Student: The target is a DUF2285 domain-containing protein from Mesorhizobium: MPNKASAVSTHVPWSGHLTAYDREHQPIFLMLLQAWFEEAGVEEMAEILGIDPWEEPVRARDAVRSHLDRLVWQLLTTGLFKD

The starting antibody Fv, with heavy (HC) and light (LC) chains each numbered sequentially, is: VH: QVQLVQSGAEVKKPGSSVKVSCKASGGTFSNYVVGWVRQAPGQGLEWVGSVAPESGNTNYARKFQGRVTITADKSSNIAYMELTSLRFEDTAVYYCARNFLDEEYGDRYLRPLPFGVWGQGTTVTVSS VL: QSALTQPPSASGSPGQSVTISCTGTYNKKAQGILVSWYQQHAGKVPKLMIFEVSERPSGVPDRFSGSKSGNTASLTVSGLQAEDEADYYCSSFDIRRGQSVFGGGTKLTVL

A model of the two together, with the target as the first chain:
């Protein structure tokens, strides 16, 4: 369980391999995956990332997009989170 | 400028198998996902499955599970799709495609879902 | 079998604008920000025109634009030209099934 909204990037560092960012934020990616299964909106996902979607709507959208792209990459390339 | 070059057209009988190849030229599959998309005559695009060549991880459409095997040889930059127990409705053009790395804004940002590079397609005809 | 619904056809005259819709249960939520659009001329391979709702890859003219409202993503082709006559497909990801999905396609006719 994350103690606080960890220092998430608006744009996830990209690599073709798992990164330190991926490992450090794995609980957040799991929360995003669960939220996605439950059909959460961009605002709910931004809150998971520790971003207020009403105060910073552009940053929230960009961060959600970036993290969802990274999550999809993790799902397609590594089999991580397959159940 | 990467190009995906696929193997030639195939004519197959029902119950047989086909294996289509897809080779990257002028680039690589390394750190990408290779998808396979088919299109029956007069029909729309249908996703078949994907492989990540680096890890070998695959994902298949439910419709094809049990009949499709998608593989990749990362050292040769060749991906393969094999479809078994062929049926008449498997007659289609089969495309390979690679996902999209957006480098235009100085930001090497992978877009894992959009297919930015496509092979020329391989026609597979199932007839008796 | 597609979770994404498109009209089977659309048409417009040269110089006009046409909007093609893509409606699905997944477009109205966060996954709807990952919608792509492809153009396919008869006998040709598909081409990525729009990704992430509204982004254009290099080389795609700005008269192609994308948007989203509610459960509907839209591709708008403005200043229609004869070469825009093609089939157009939207695409997204079905997280519950772990699968990419395509819409059924829209045949755009330039009159």
């Amino acid at each position: 369980m994350p103690n606080k909204a960890s220092a998430v990037s608006t744009h996830v560092p990209w690599s073709g391999h798992l990164t330190a960012y991926d490992r450090e934020h794995q609980p957040i990616f799991l929360m995003l995956l669960q939220a996605w299964f439950e059909e959460a909106g961009v605002e709910e996902m931004a809150e998971i990332l520790g971003i207020d979607p009403w105060e910073e709507p552009v940053r929230a959208r960009d961060a959600v997009r970036s993290h969802l792209d990274r999550l999809v990459w993790q799902l397609l390339t590594t089999g991580l989170f397959k159940d | 400028q990467v190009q995906l070059v696929q193997s030639g057209a195939e004519v197959k009988k029902p119950g047989s198998s086909v294996k289509v190849s897809c080779k990257a030229s002028g680039g690589t599959f390394s750190n990408y996902v290779v998808g396979w998309v088919r299109q029956a005559p007069g029909q729309g695009l249908e996703w078949v499955g994907s492989v990540a060549p680096e890890s070998g991880n695959t994902n298949y459409a439910r419709k094809f599970q049990g009949r499709v095997t998608i593989t990749a040889d990362k050292s040769s930059n060749i991906a393969y799709m094999e479809l078994t127990s062929l049926r008449f409705e498997d007659t289609a053009v089969y495309y390979c495609a690679r996902n999209f790395l957006d480098e235009e804004y100085g930001d090497r940002y992978l877009r894992p879902l959009p297919f930015g590079v496509w092979g020329q397609g391989t026609t597979v005809t199932v007839s008796s | 079998q597609s979770a994404l619904t498109q009209p089977p056809s659309a048409s417009g005259s040269p110089g006009q604008s046409v909007t093609i819709s893509c409606t699905g249960t997944y477009n109205k939520k966060a996954q709807g920000i990952l919608v792509s659009w492809y153009q396919q001329h008869a006998g040709k391979v598909p081409k990525l025109m729009i990704f992430e709702v509204s982004e254009r890859p290099s080389g795609v003219p700005d008269r192609f634009s994308g948007s989203k409202s509610g459960n509907t993503a839209s591709l708008t082709v403005s200043g229609l030209q004869a070469e825009d006559e093609a089939d157009y497909y939207c695409s997204s990801f079905d997280i519950r099934r772990g699968q990419s999905v395509f819409g059924g396609g829209t045949k755009l006719t330039v009159l």

All structures and binding effects here are inferred by computation, not observed.

If LC L34T/I95L were made, would you predict a stronger or weaker binder?

Tutor: Much weaker, so we keep the starting design. LC L34 rests on target W36, a contact the smaller, polar threonine gives up. At LC 95, leucine keeps target W36 and gains V72 but leaves L33 and F37. Thinner cover on this hydrophobic patch may explain the drop.

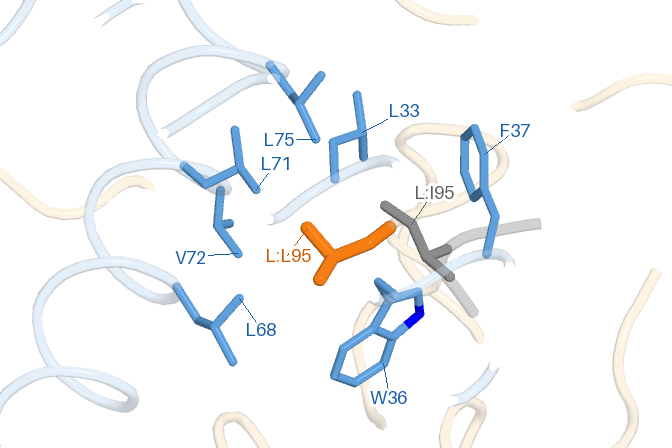
LC I95L near target L33, W36, F37 and V72, with the old side chain gray, the new one orange and target residues blue. Throughout, dashed lines are the polar contacts of just the one model drawn; only those that persist from model to model count as bonds in the text.

Student: Sort HC S55R/N59H into a predicted bin: stronger binder, weaker binder, or no change.

Tutor: Weaker binder, by a lot, so both swaps go. HC S55 hydrogen-bonds to the backbone of target T77, while HC N59 only grazes the target. Arginine may be too long for the serine's spot, but the variant has no reliable modelled pose to check.

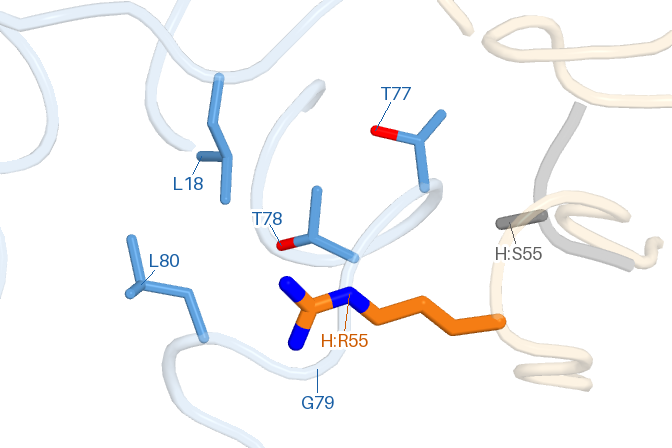
HC S55R beside target T77, T78 and G79.

Student: Is HC N57L/Y109R/P112V predicted to bind better, worse, or the same as the running best?

Tutor: Worse, and it is dropped. Leucine at HC 57 touches target L76 but cannot make asparagine's hydrogen bonds to that backbone and K82. Arginine at HC 109 loses the bond to target S66. Valine at HC 112 adds a backbone bond to target D69 but lets go of V72. Any of these losses could contribute.

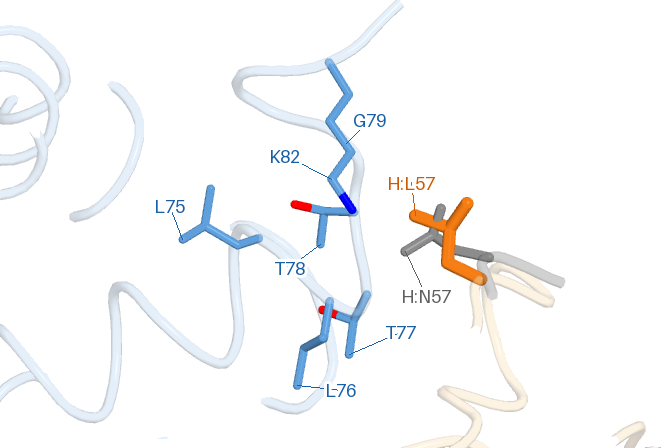
HC N57L with target L76, T77 and K82.

Student: What happens to predicted binding with HC N57S/L110F/L113R and LC I33V?

Tutor: It probably deteriorates sharply, so nothing is kept. Besides HC N57's hydrogen bonds, the swaps alter three nonpolar contacts: HC L110 on target W14, HC L113 on target V72, and LC I33 on target V64, R65 and L68. No dependable pose emerges, so the cause stays open.

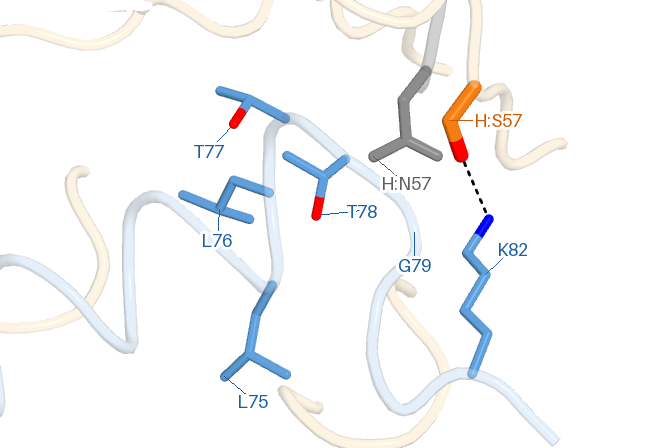
HC N57S next to target L76, T77 and K82.

Student: Would you expect HC R108Y with LC L34V to give a stronger or weaker binder?

Tutor: Far weaker, and we discard it. Either residue at HC 108 merely brushes target W14. Valine at LC 34 still meets target W36, but LC Q31 loses that ring, and the light chain also sheds contacts with target G41 and R65. Shortening LC 34 may unsettle the surrounding loop.

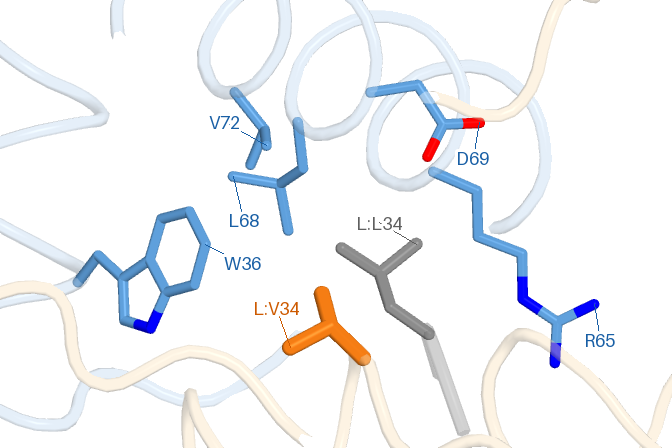
LC L34V among target W36, L68 and V72.

Student: Which predicted bin takes LC I95V/G98R: stronger, weaker, or no change?

Tutor: Stronger, and it becomes the running best. LC G98 has no lasting contact, whereas arginine hydrogen-bonds to the backbone of target L75, L80 and F81 and lies against L75 and K82. Its guanidinium group suits a cluster of backbone carbonyls. Valine at LC 95 holds target W36 and F37 but loses L33. Arginine looks the likelier source of the gain, though it is not tested alone.

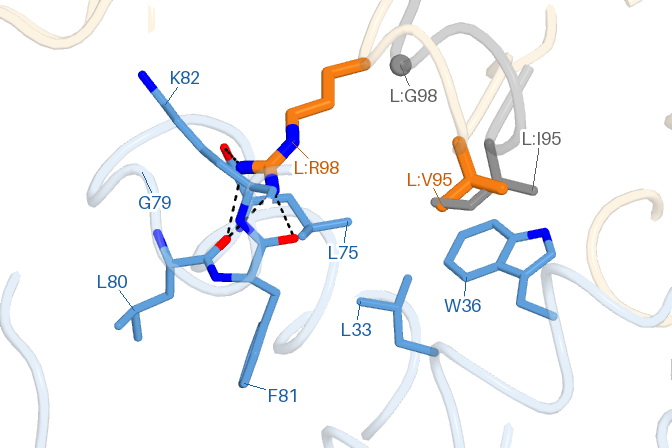
LC I95V/G98R with target W36, L75, L80, F81 and K82.

Student: Is HC Y109F/L113G with LC A30R expected to bind better, worse, or the same?

Tutor: Much worse, so the running best stands. Phenylalanine at HC 109 lacks the hydroxyl that bonds to target S66's backbone, and glycine at HC 113 leaves target V72. LC A30 nestles against target G41, V42 and M45, with a backbone bond to A40. Arginine trades all that for target W36, perhaps being too long and charged for the recess.

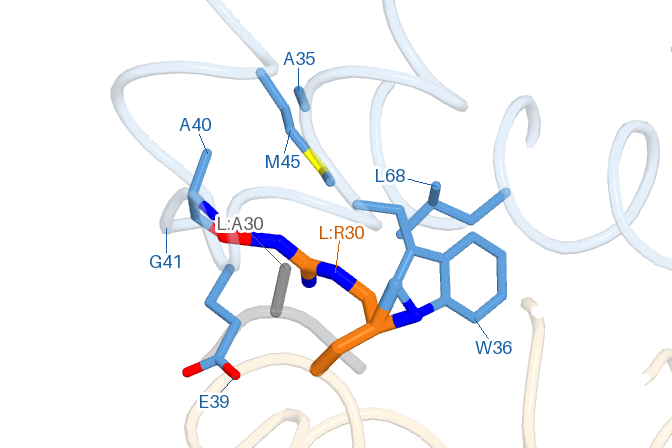
LC A30R near target W36, A40 and M45, with the old binder superimposed on the new pose.

Student: What does HC N57Y/P112Q with LC F93Y do to modelled binding?

Tutor: It probably deteriorates, and the set is dropped. Tyrosine at HC 57 exchanges a hydrogen bond to the target backbone for packing along L76 to G79, and LC 93 keeps its partners. Glutamine at HC 112 bonds to target D69 through its backbone but loses V72. Two salt bridges also vanish, HC R111 to target D69 and LC E52 to target R65, which may outweigh the extra packing.

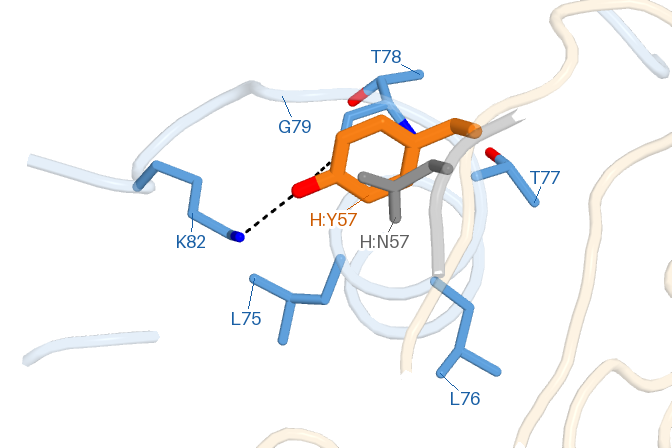
HC N57Y alongside target L76, T77, T78 and G79.

Student: With HC L110Q/L113T and LC I33L, would you predict a stronger or weaker binder?

Tutor: Stronger, so all three are carried forward. Glutamine at HC 110 still lies on target W14, and threonine at HC 113 only skims target V72. Leucine at LC 33 keeps target R65 and exchanges V64 and L68 for V42, while HC V33 picks up target L76. These shifts don't clearly explain the gain.

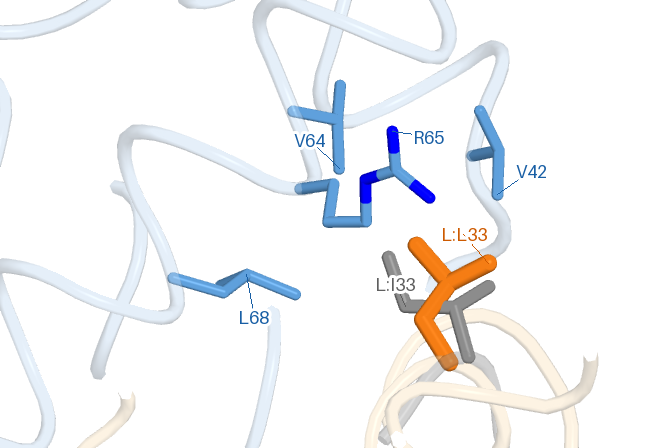
LC I33L among target V42, V64, R65 and L68.

Student: Sort HC Y109V/R111K with LC F93Y by prediction: stronger, weaker, or no change.

Tutor: No real change, so it isn't adopted. HC 109, by now resting on target W14, stays there as valine. Lysine at HC 111 preserves the salt bridge to target D69, and tyrosine at LC 93 still covers target W36, V72 and L76. Each swap seems to supply the chemistry already in use.

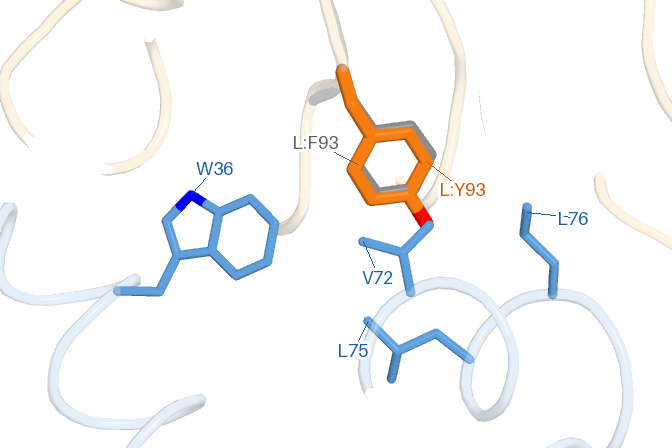
LC F93Y against target W36, V72 and L76.

Student: Does LC E55L/F93M come out better, worse, or the same for predicted binding?

Tutor: Worse, and we leave it behind. Leucine at LC 55 touches target R65 but cannot replace glutamate's salt bridge. Methionine at LC 93 holds only target L76, losing W36 and V72. A flexible chain may fill that space less well than a flat ring.

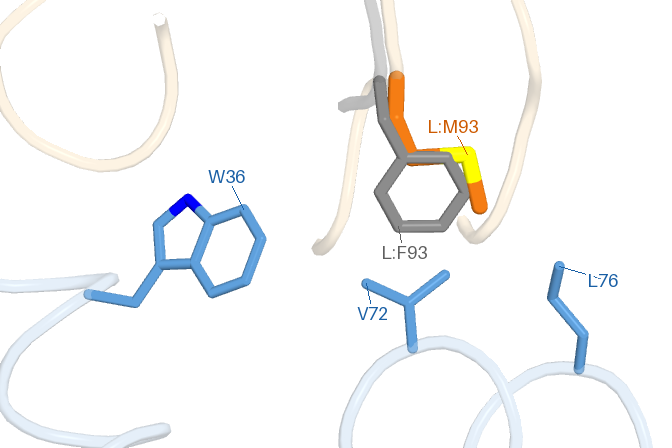
LC F93M with target W36, V72 and L76.

Student: What is expected to happen to binding with LC K28L/E52D/F93L?

Tutor: It probably deteriorates badly, so none stays. Removing LC K28 breaks a salt bridge to target E39. The shorter aspartate at LC 52 still pairs with target R65 but no longer lies against it. Leucine at LC 93 loses target W36, again suggesting a preference for a large ring, though the blame may be shared.

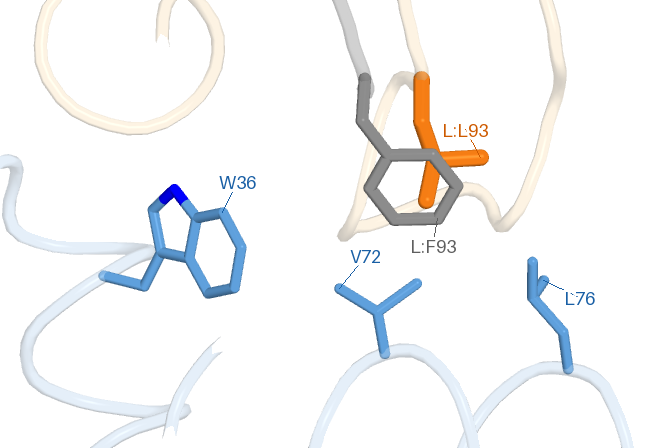
LC F93L facing target W36, V72 and L76.

Student: If HC Y109R/P112D were made, would the modelled binder be stronger or weaker?

Tutor: Far weaker, and it is rejected. HC P112 fits against target D69, V72 and W73. Aspartate gives up that packing and puts a negative charge near D69, and HC R111's salt bridge to it disappears. Arginine at HC 109 moves from target W14 to H11. Repulsion plausibly adds to the cost of losing proline.

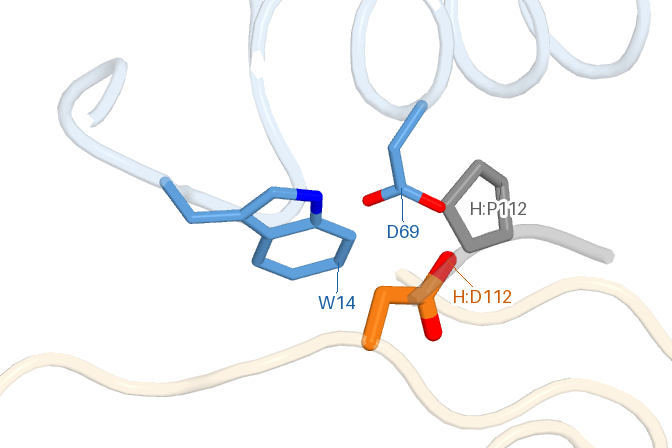
HC P112D near target W14 and D69, with the old binder overlaid on the new pose.

Student: Which predicted bin fits HC N57F with LC K29L/R96L?

Tutor: Weaker binder, so it goes no further. Phenylalanine at HC 57 spreads over target L76 to G79 but makes no hydrogen bond. Leucine at LC 29 leaves target E39 and G41, and leucine at LC 96 touches target F37 without arginine's bond to its backbone. Removing two positive charges near acidic E39 may also hurt.

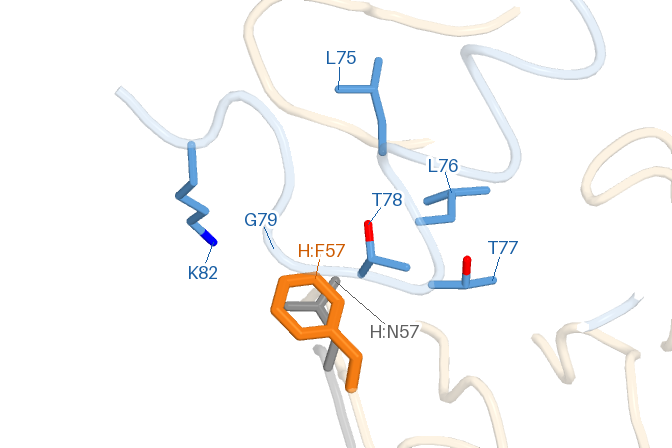
HC N57F along target L76, T77, T78 and G79.

Student: Is HC Y109H/R111H with LC Q31R/F93H predicted to be better, worse, or the same?

Tutor: Much worse, and the running best is unchanged. Both HC histidines hydrogen-bond to target D69, but the salt bridge is gone. Arginine at LC 31 gains one with target E39. Histidine at LC 93 loses target W36 and V72 and scarcely reaches L76, so the new polar contacts apparently cannot repay the losses.

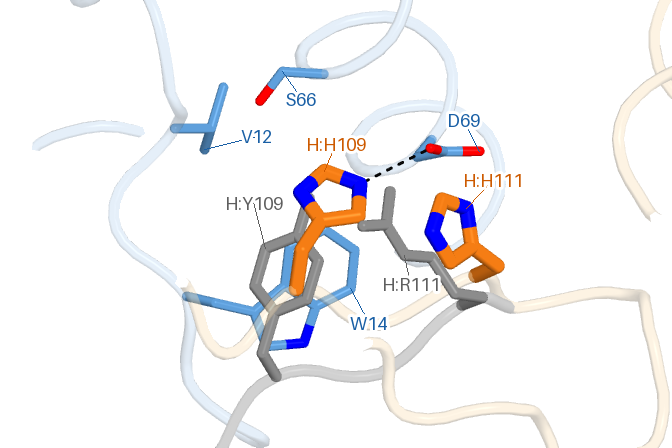
HC Y109H/R111H near target W14, S66 and D69.

Student: What happens to predicted binding when the binder carries HC N31H/V33L/S55N?

Tutor: It probably stays level, so we don't keep these. Histidine at HC 31 still meets target G16, leucine at HC 33 adds target T77 to L76, and asparagine at HC 55 preserves the bond to T77's backbone. This edge seems tolerant, but the added contacts bring no clear benefit.

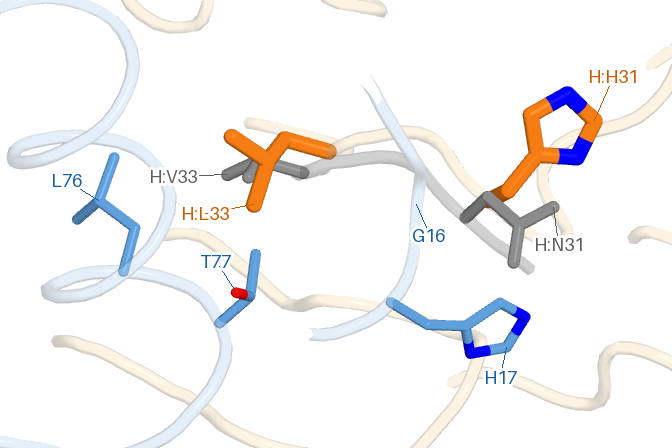
HC N31H/V33L with target G16, H17, L76 and T77.

Student: Would you predict HC N57Y with LC A30V/Q31D/L34F to be stronger or weaker?

Tutor: Stronger, making it the new running best. Valine at LC 30 loses the backbone bond to target A40 but adds W36 and L68 to its packing. Aspartate at LC 31 hydrogen-bonds to target W36, and phenylalanine at LC 34 extends from W36 to L68 and V72. Tyrosine at HC 57 covers target L76 to G79 and this time bonds to K82. That swap also appears in a losing step, so fuller packing around W36 is an attractive explanation, though nothing isolates it.

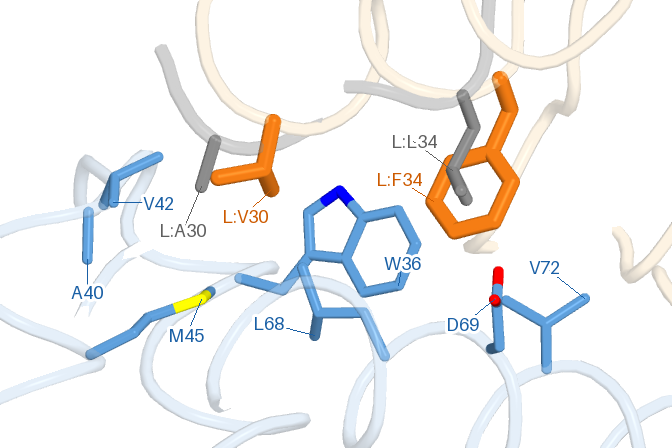
LC A30V/L34F among target W36, V42, M45, L68 and V72.

Student: Sort HC Y57P/Y105N/R108I with LC R98V into its predicted bin.

Tutor: Weaker binder, so the swaps are dropped. Proline at HC 57 retains only target T77 and T78, asparagine at HC 105 loses the bond to target H11, and HC 108 still hardly meets the target. Valine at LC 98 touches target L75 and L76 but forfeits all of arginine's backbone bonds, plausibly a major cost.

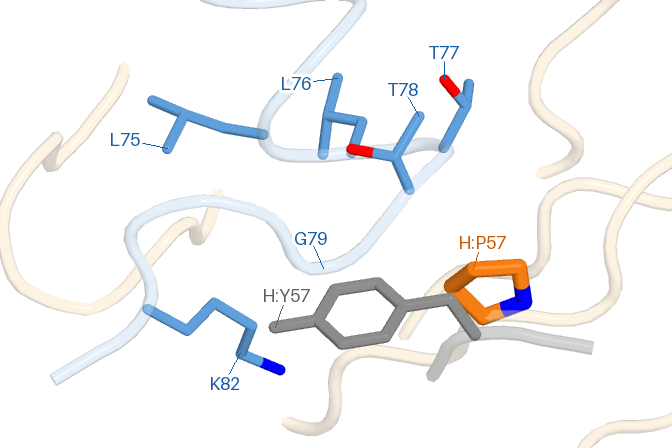
HC Y57P beside target L76, T77, T78 and K82.

Student: Which design is best overall?

Tutor: The one with HC N57Y/L110Q/L113T and LC A30V/Q31D/I33L/L34F/I95V/G98R, predicted to bind far better than the start: VH: QVQLVQSGAEVKKPGSSVKVSCKASGGTFSNYVVGWVRQAPGQGLEWVGSVAPESGYTNYARKFQGRVTITADKSSNIAYMELTSLRFEDTAVYYCARNFLDEEYGDRYQRPTPFGVWGQGTTVTVSS VL: QSALTQPPSASGSPGQSVTISCTGTYNKKVDGLFVSWYQQHAGKVPKLMIFEVSERPSGVPDRFSGSKSGNTASLTVSGLQAEDEADYYCSSFDVRRRQSVFGGGTKLTVL

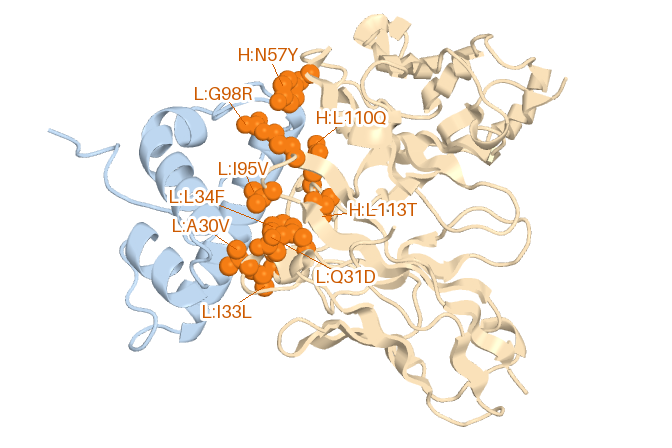
The whole final complex, with the target pale blue, the binder pale orange and side chains that differ from the start as orange spheres.

Student: What does this target want from a binder?

Tutor: The predictions favor nonpolar cover over target W36, F37, L68, V72 and L76: compact valines at LC 30 and 95, large aromatic rings at LC 34 and 93, and proline at HC 112. Around that, they favor arginine at LC 98 and tyrosine at HC 57 for the target's L75 to K82 stretch, and a modest polar side chain at HC 55. Charges are best matched, with arginine or lysine at HC 111 for target D69, glutamate at LC 52 for target R65, and lysine at LC 28 for target E39.

They disfavor shrinking LC 34, putting methionine, leucine or histidine at LC 93, replacing HC P112, especially with an acid, and placing arginine at LC 30 or HC 55. Since every step combines swaps, each single-position preference remains an inference.